# Reshaping an antibody against the brevican Link domain

The surface that this antibody Fv covered on the Link domain of human brevican core protein ran from a helix, across several strands, to the neighbouring loops. VL lay over the helix and one loop, while VH sat mainly along a strand and the loops flanking it. All structures and binding effects described here were predicted by computation, and none was measured in an experiment.

Target: VVFLYREGSARYAFSFSGAQEACARIGAHIATPEQLYAAYLGGYEQCDAGWLSDQTVRYPIQTPREACYGDMDGFPGVRNYGVVDPDDLYDVYCYA

Starting Fv: VH: EVTLKESGPALVKPTQTLTLTCTFSGFSLDTPGVQVGWIRQPPGKALEWLANIWWSKNNQYNPSLKNRLTISKDTSKNQVVLTMTNMDPVDTATYYCARNAYFLFDVWGQGTMVTVSS VL: DIQMTQSPSSLSASVGDRVTITCLASEDSFNELAWYQQKPGKAPKLLIYAAKYLMSGVPSRFSGSGSGTDYTLTISSLQPEDFATYYCQQSFLIGITFGGGTKVEIK

A model of the two together, with the target as the first chain:
């Protein structure tokens, strides 16, 4: 199962390498894009940008809203920031 | 209002380096998720993606052309520059720049025709 | 890289016809597929994203469907302004790939 992961209350606290280590600490792996998109197609919704295994940052939106950055003309979809600087800080999607 | 416009030479000789400039307005490349890309189209042929430049400077290139392409930006001038080395007559095409949002090219420039011949 | 095979390469149709254009991906694209329309001498225009969502201002006669590796663009009742070349584009992987295009001509 795919899930958004944070340590404590800190939002957007992981570099890419930190994100991989964070998933490993809880016995999981950083999620692949395939795993996130399968979850999205199954109804998964999470309004938080997170690392995936290909060094991209994405997040799945079923209910578009202004509070969720990345308005795609008001339609559902996975927001894809593309490959980002590995030192930038985000949440992480883990797979267990 | 988002606009992009391509500029550069209309004629290039074989082996020369092509430099194209995309001047844009109505958006910033400093915004996460926003990119500018270059796409070309030979006369009567399909679209071919060349390169994207990201807000984070992690540039992406078409793998078949990577050794010939360099993309750069000057965010203070709202410009993106594409350089393509060792031009050949087969590179004759219309070259477009376009805004890319979440890997979708939603606003395109009008294109500039570049002919490569002696 | 996901390779996109688009078919047919061209077709002729009459105003009012239903037109279907197919885009086949070499591997699962998870519905991250876009359709563009290009008229002669003009830049392409984004019509559909995520396989099925119409961009603002796109007429409802256009629709997209499909999943996995097989995707279609349908024009339910072809109009004179729809004669153009149509391209698909995958956006699931970072490497951007366009289909070879389908030219729609008046019969």
């Amino acid at each position: 199962v795919v899930f958004l992961y944070r340590e404590g209350s800190a939002r957007y606290a992981f570099s890419f390498s930190g994100a991989q280590e964070a998933c490993a600490r809880i016995g999981a792996h950083i999620a692949t894009p395939e795993q996130l998109y399968a979850a999205y197609l199954g109804g998964y919704e999470q309004c938080d940008a997170g690392w995936l295994s290909d060094q991209t940052v994405r997040y799945p939106i079923q209910t578009p809203r202004e509070a969720c950055y990345g308005d795609m003309d008001g339609f559902p979809g996975v927001r894809n920031y593309g490959v980002v600087d590995p030192d930038d800080l985000y949440d992480v999607y883990c797979y267990a | 209002e988002v606009t992009l416009k391509e500029s550069g030479p209309a004629l290039v000789k074989p082996t020369q380096t092509l430099t194209l400039t995309c001047t844009f307005s109505g958006f910033s490349l400093d915004t996460p998720g926003v990119q500018v890309g270059w796409i070309r189209q030979p006369p009567g042929k399909a679209l071919e993606w060349l390169a994207n430049i990201w807000w984070s400077k992690n540039n992406q290139y078409n793998p078949s052309l990577k050794n010939r392409l360099t993309i750069s930006k000057d965010t203070s001038k709202n410009q993106v520059v594409l350089t393509m080395t060792n031009m050949d007559p087969v590179d004759t095409a219309t070259y477009y720049c376009a805004r890319n949002a979440y890997f979708l090219f939603d606003v395109w420039g009008q294109g500039t025709m570049v002919t490569v011949s002696s | 890289d996901i390779q996109m095979t688009q078919s047919p390469s061209s077709l002729s149709a009459s105003v009012g016809d239903r037109v279907t254009i197919t885009c086949l991906a070499s591997e699962d694209s998870f519905n991250e597929l876009a359709w563009y329309q290009q008229k002669p001498g003009k830049a392409p225009k984004l019509l559909i994203y995520a396989a099925k969502y119409l961009m603002s201002g796109v007429p409802s006669r256009f629709s997209g469907s499909g999943s996995g590796t097989d995707y279609t663009l349908t024009i339910s009742s072809l109009q004179p302004e729809d004669f153009a070349t149509y391209y698909c584009q995958q956006s699931f992987l970072i490497g951007i790939t366009f289909g070879g295009g389908t030219k729609v001509e008046i019969k």

Numbering is sequential along each chain. Antibody residues are marked VH or VL, and all others belong to the target. Each variant was made from and compared with the parent, the best design up to that point.

## The VL loops and the edge of CDR-H3

VL L54W enlarged a CDR-L2 leucine that only grazed target Phe75. Predicted binding was essentially unchanged, and the parent stayed. The tryptophan found no stable partner. VL Tyr49 lost its hold on Met72 while VH Lys57 gained a salt bridge to Asp85, shifts that may have offset each other.

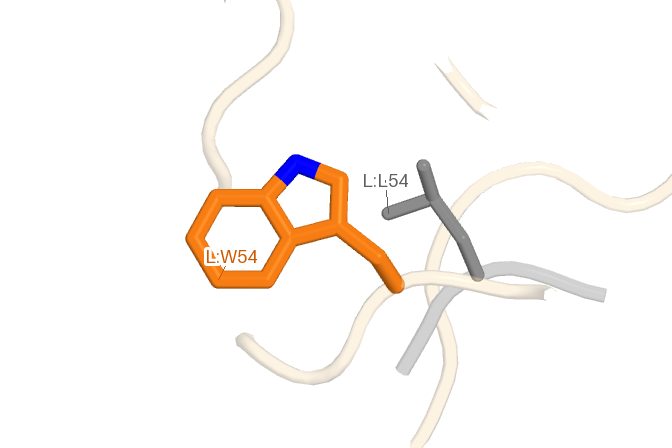
VL L54W is shown with the old side chain gray and the new one orange, and with no target residue (blue in other close-ups) near enough to draw. These views use one predicted model apiece and draw its polar contacts as dashes; some don't hold up in repeat predictions, and the text doesn't count them.

VH L104D + VL E32F put a charge where leucine had brushed Met72, and a ring where glutamate had rested against Tyr37. Predicted affinity fell sharply, and both swaps were dropped. The antibody could no longer be placed reliably on the target. An aspartate beside a nonpolar methionine may be costly to strip of water, but neither swap was tested alone.

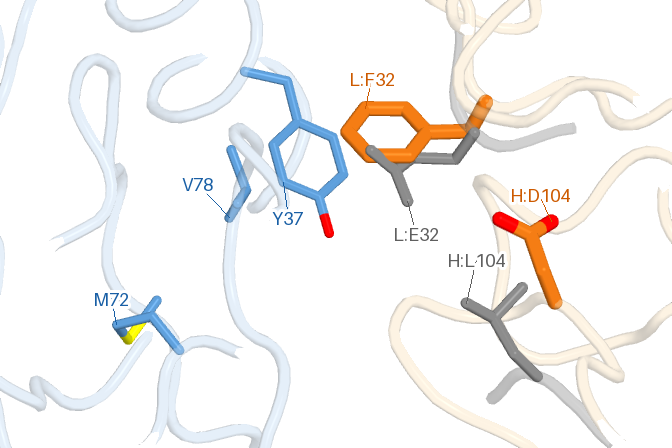
VH L104D + VL E32F appear with target Tyr37, Met72 and Val78.

VL S56I + VL I94V replaced a serine hydrogen-bonded to Asp73 and shortened an isoleucine lying against Val83. The variant was about level with the parent in silico and was not kept. The Asp73 bonds disappeared, and the valine scarcely reached Val83. New contacts from VH Thr31 and VH Pro32 to Tyr69 possibly compensated.

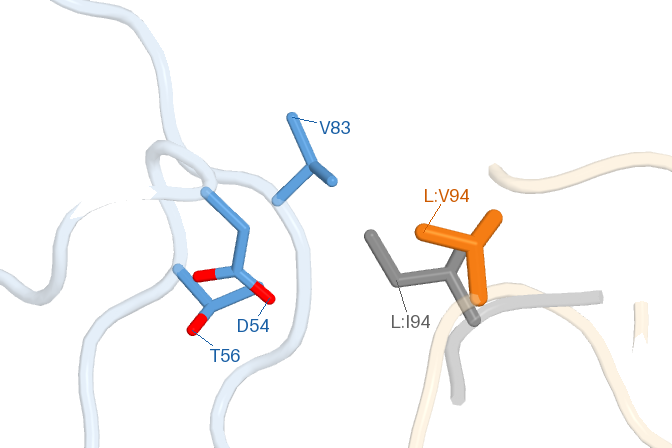
VL I94V is drawn with target Asp54, Thr56 and Val83.

VL F92T changed a CDR-L3 phenylalanine that lay across Pro33, Glu34 and Tyr37 of the helix, its backbone hydrogen-bonded to Arg58. The result was far inferior by the score, so phenylalanine remained. No dependable binding pose emerged. A small, polar threonine probably could not replace the broad surface that the ring had offered the helix.

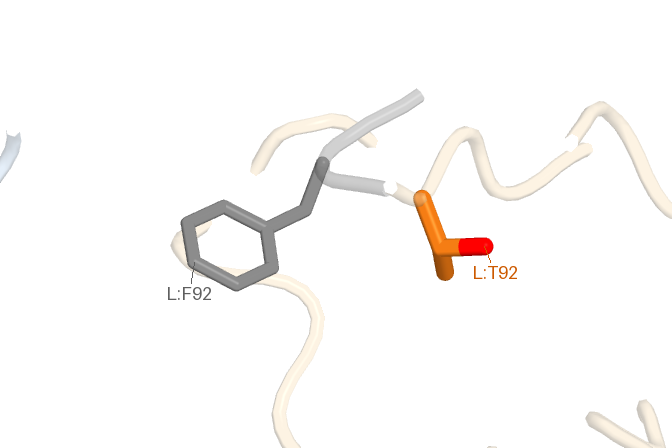
VL F92T is shown with the old binder overlaid on the new pose and no target residue within drawing range.

## The VH loops and their VL neighbours

VH F103M + VH L104I altered adjacent CDR-H3 residues: the phenylalanine touched Asn80 and Gly82, and the leucine skimmed Met72. Predicted binding improved, and this variant became the parent. Methionine kept the same partners, while isoleucine had no consistent one. Elsewhere, VH Gln35 and VH Asn58 gained hydrogen bonds to the backbones of Tyr81 and Val83, respectively. A flexible methionine may have let VH settle against the strand, although the gain belonged to the pair.

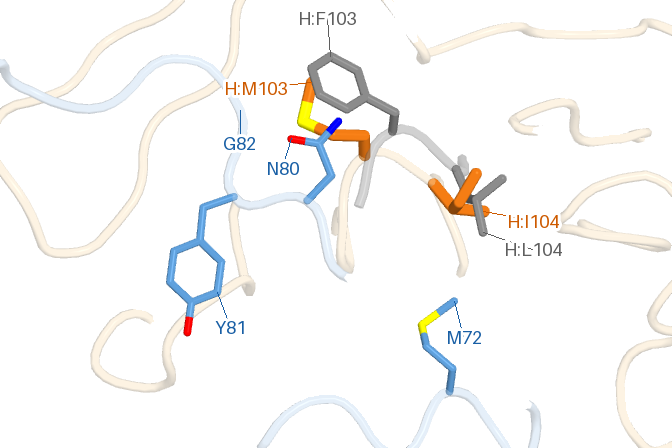
VH F103M + VH L104I appear with target Met72, Asn80, Tyr81 and Gly82.

VH Q60E + VH A101L + VL N31Q involved loosely engaged positions. The glutamine hovered by Tyr81, Gly82 and Val83, the alanine just reached Met72, and the asparagine had no regular partner. Predicted affinity rose, and all three swaps were carried forward. VH Glu60 now rested on Val83 and hydrogen-bonded to its backbone, VH Leu101 pressed against Met72, and VL Gln31 grazed Leu41. Filling small gaps plausibly helped, but the shares could not be separated.

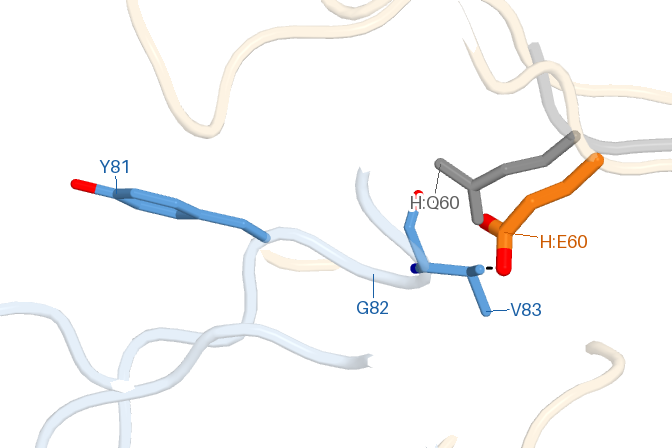
VH Q60E is drawn with target Tyr81, Gly82 and Val83.

VH S56K + VL S91N exchanged two serines. The first hydrogen-bonded to Asp88 and the backbone of Asp85, and the second used its own backbone to bond to Asn80. Predicted affinity hardly moved, leaving the parent in place. Lysine formed a salt bridge with Asp88, but the Asn80 bond was lost, as was some VH packing on Met72, Tyr81 and Val83. The new charge pair apparently did no more than cover these losses.

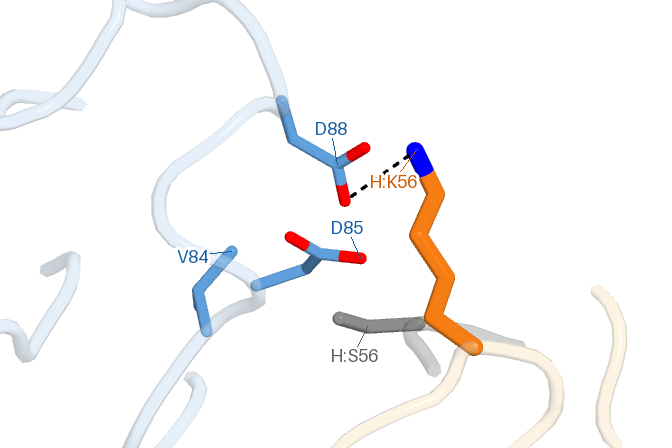
VH S56K is shown with target Val84, Asp85 and Asp88.

VH N59K + VL S29I changed two residues with no lasting target contact. Predicted binding stayed about the same, and neither swap was retained. The new side chains did not engage brevican either, and nearby contacts around Tyr81 seemed merely to be traded for others.

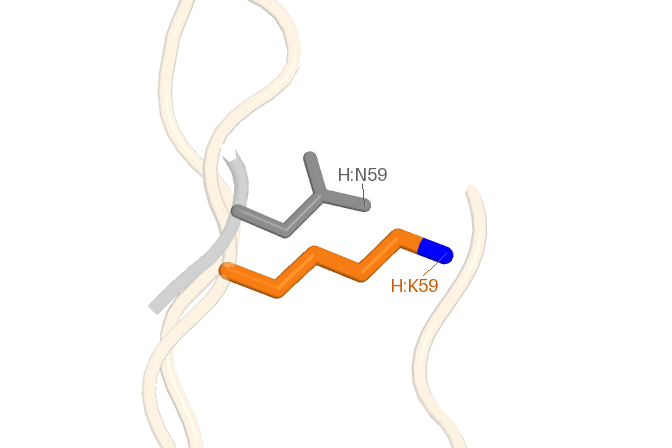
VH N59K is shown without target residues, none being close enough.

## Around the target's strand and helix

VH Q35K placed a lysine in CDR-H1, where glutamine hydrogen-bonded to the Tyr81 backbone. It slightly outperformed the parent in silico and took its place. Lysine preserved the bond, and its charged amine may suit a backbone carbonyl better. Lost contacts from VH Glu60 and VH Tyr102 perhaps limited the benefit.

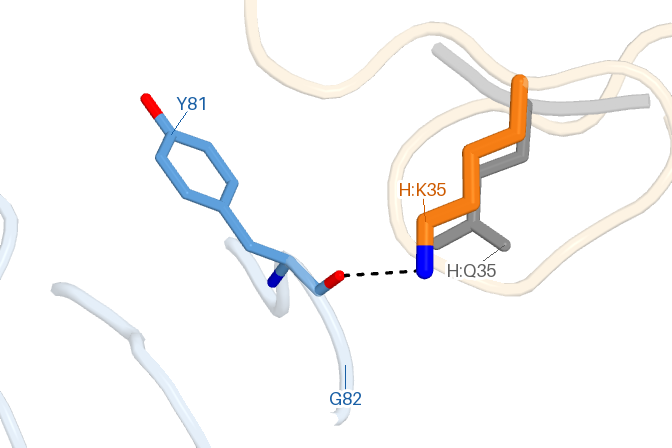
VH Q35K appears with target Tyr81 and Gly82.

VH N59K was then tried alone, with the asparagine still lacking a stable partner. Predicted affinity was slightly lower, and the swap was discarded. The lysine again stayed unengaged, while neighbouring contacts were both gained and lost. They offered no clear explanation for the dip.

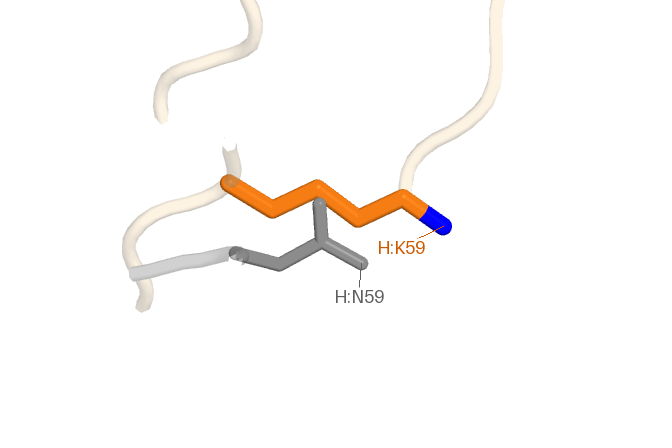
The single swap VH N59K is shown, with no target residue near enough to include.

VL Q31W + VL E32V + VL L93R reworked the side facing the helix. The glutamine had skimmed Leu41, the glutamate had touched and hydrogen-bonded to Tyr37, and the leucine had brushed Glu34. The variant roughly tied with the parent by the score and was set aside. Tryptophan spread over Tyr37, Tyr40 and Leu41, valine stayed against Tyr37, and arginine made a salt bridge to Glu34. Lost hydrogen bonds to Tyr37 and Asp73, along with VL Glu27 approaching the like-charged Glu34, may have cancelled the gains.

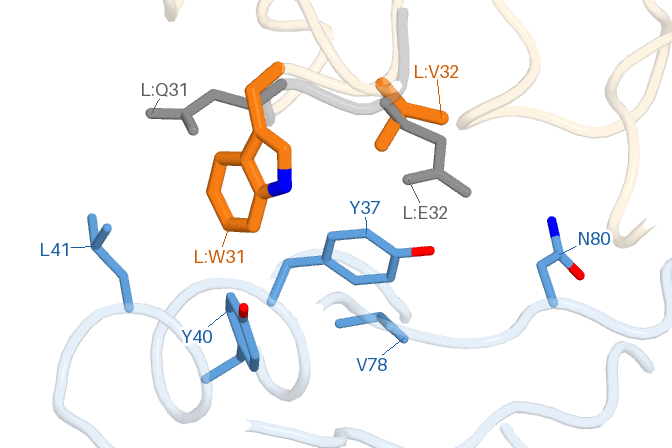
VL Q31W + VL E32V are drawn with target Tyr37, Tyr40, Leu41, Val78 and Asn80.

## CDR-H2 and the stretch from Tyr81 to Asp88

VH W54N substituted a small polar residue for a tryptophan that leaned on Tyr81 and Val84. Predicted affinity was higher, making this the new parent. Asparagine made only glancing contact with Val83 and Val84, but neighbouring VH Trp55 took over Tyr81 and Val84, and VH Asn58 settled onto Val83. Removing one of two adjacent bulky rings probably gave the other room to fit.

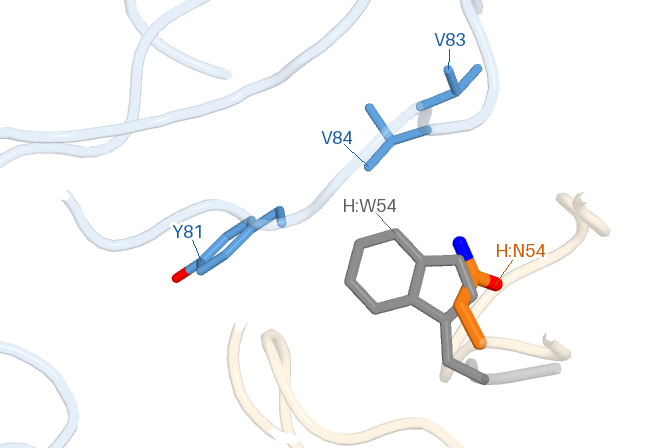
VH W54N is shown with target Tyr81, Val83 and Val84.

VH W55G removed the side chain that now covered Tyr81 and Val84. Predicted binding was reduced, so the tryptophan stayed. Glycine made no sustained contact, and VH Pro32, VH Ser56 and VH Lys57 lost interactions too, despite gains at Tyr69 and Phe75. The ring likely both covered this nonpolar patch and steadied the loop.

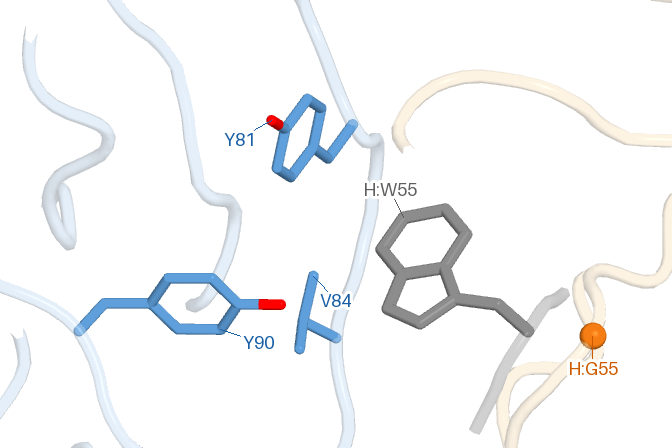
VH W55G appears with target Tyr81, Val84 and Tyr90.

VH E60Q restored the original glutamine where glutamate lay against Val83 and bonded to its backbone. This variant slightly underperformed in silico, and glutamate was retained. Glutamine kept the hydrogen bond but not the packing, while VH Asn58 eased off Val83 and VH Met103 off Gly82. The small difference may therefore have reflected a looser fit.

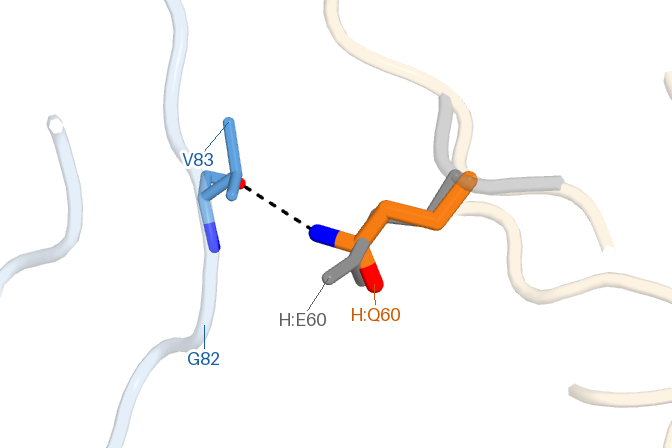
VH E60Q is drawn with target Gly82 and Val83.

## The interface as a whole

The best design combined VH Q35K + W54N + Q60E + A101L + F103M + L104I with VL N31Q. Its predicted binding was greatly improved over the start, and its interface was modelled with confidence.

Final Fv: VH: EVTLKESGPALVKPTQTLTLTCTFSGFSLDTPGVKVGWIRQPPGKALEWLANINWSKNNEYNPSLKNRLTISKDTSKNQVVLTMTNMDPVDTATYYCARNLYMIFDVWGQGTMVTVSS VL: DIQMTQSPSSLSASVGDRVTITCLASEDSFQELAWYQQKPGKAPKLLIYAAKYLMSGVPSRFSGSGSGTDYTLTISSLQPEDFATYYCQQSFLIGITFGGGTKVEIK

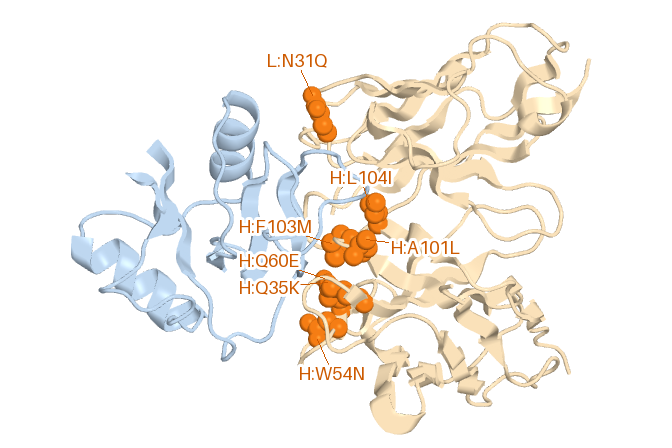
The final complex is shown with the target pale blue, the binder pale orange and the side chains that differ from the start as orange spheres.

The predictions favored an aromatic residue at each of two sites: VL Phe92 on the helix, and VH Trp55 over Tyr81 and Val84, with a smaller neighbour at VH 54. They also favored polar side chains able to reach the target's backbone, with slight preferences for lysine at VH 35, facing Tyr81, and glutamate at VH 60, facing Val83.

In CDR-H3, the preferred design placed nonpolar VH Leu101 and VH Ile104 against Met72, and VH Met103 against Asn80 and Gly82, although these arrived only in combinations. VH Tyr102, VL Tyr49 and VL Tyr53 added aromatic contacts from Met72 to Tyr81 but were never varied.

The predictions argued against shrinking either VL Phe92 or VH Trp55, and against pairing aspartate at VH 104 with phenylalanine at VL 32. Variants that added salt bridges brought no net gain, each having given up other contacts. For this surface, the models favored close packing and backbone hydrogen bonds along the stretch from Asn80 to Val84.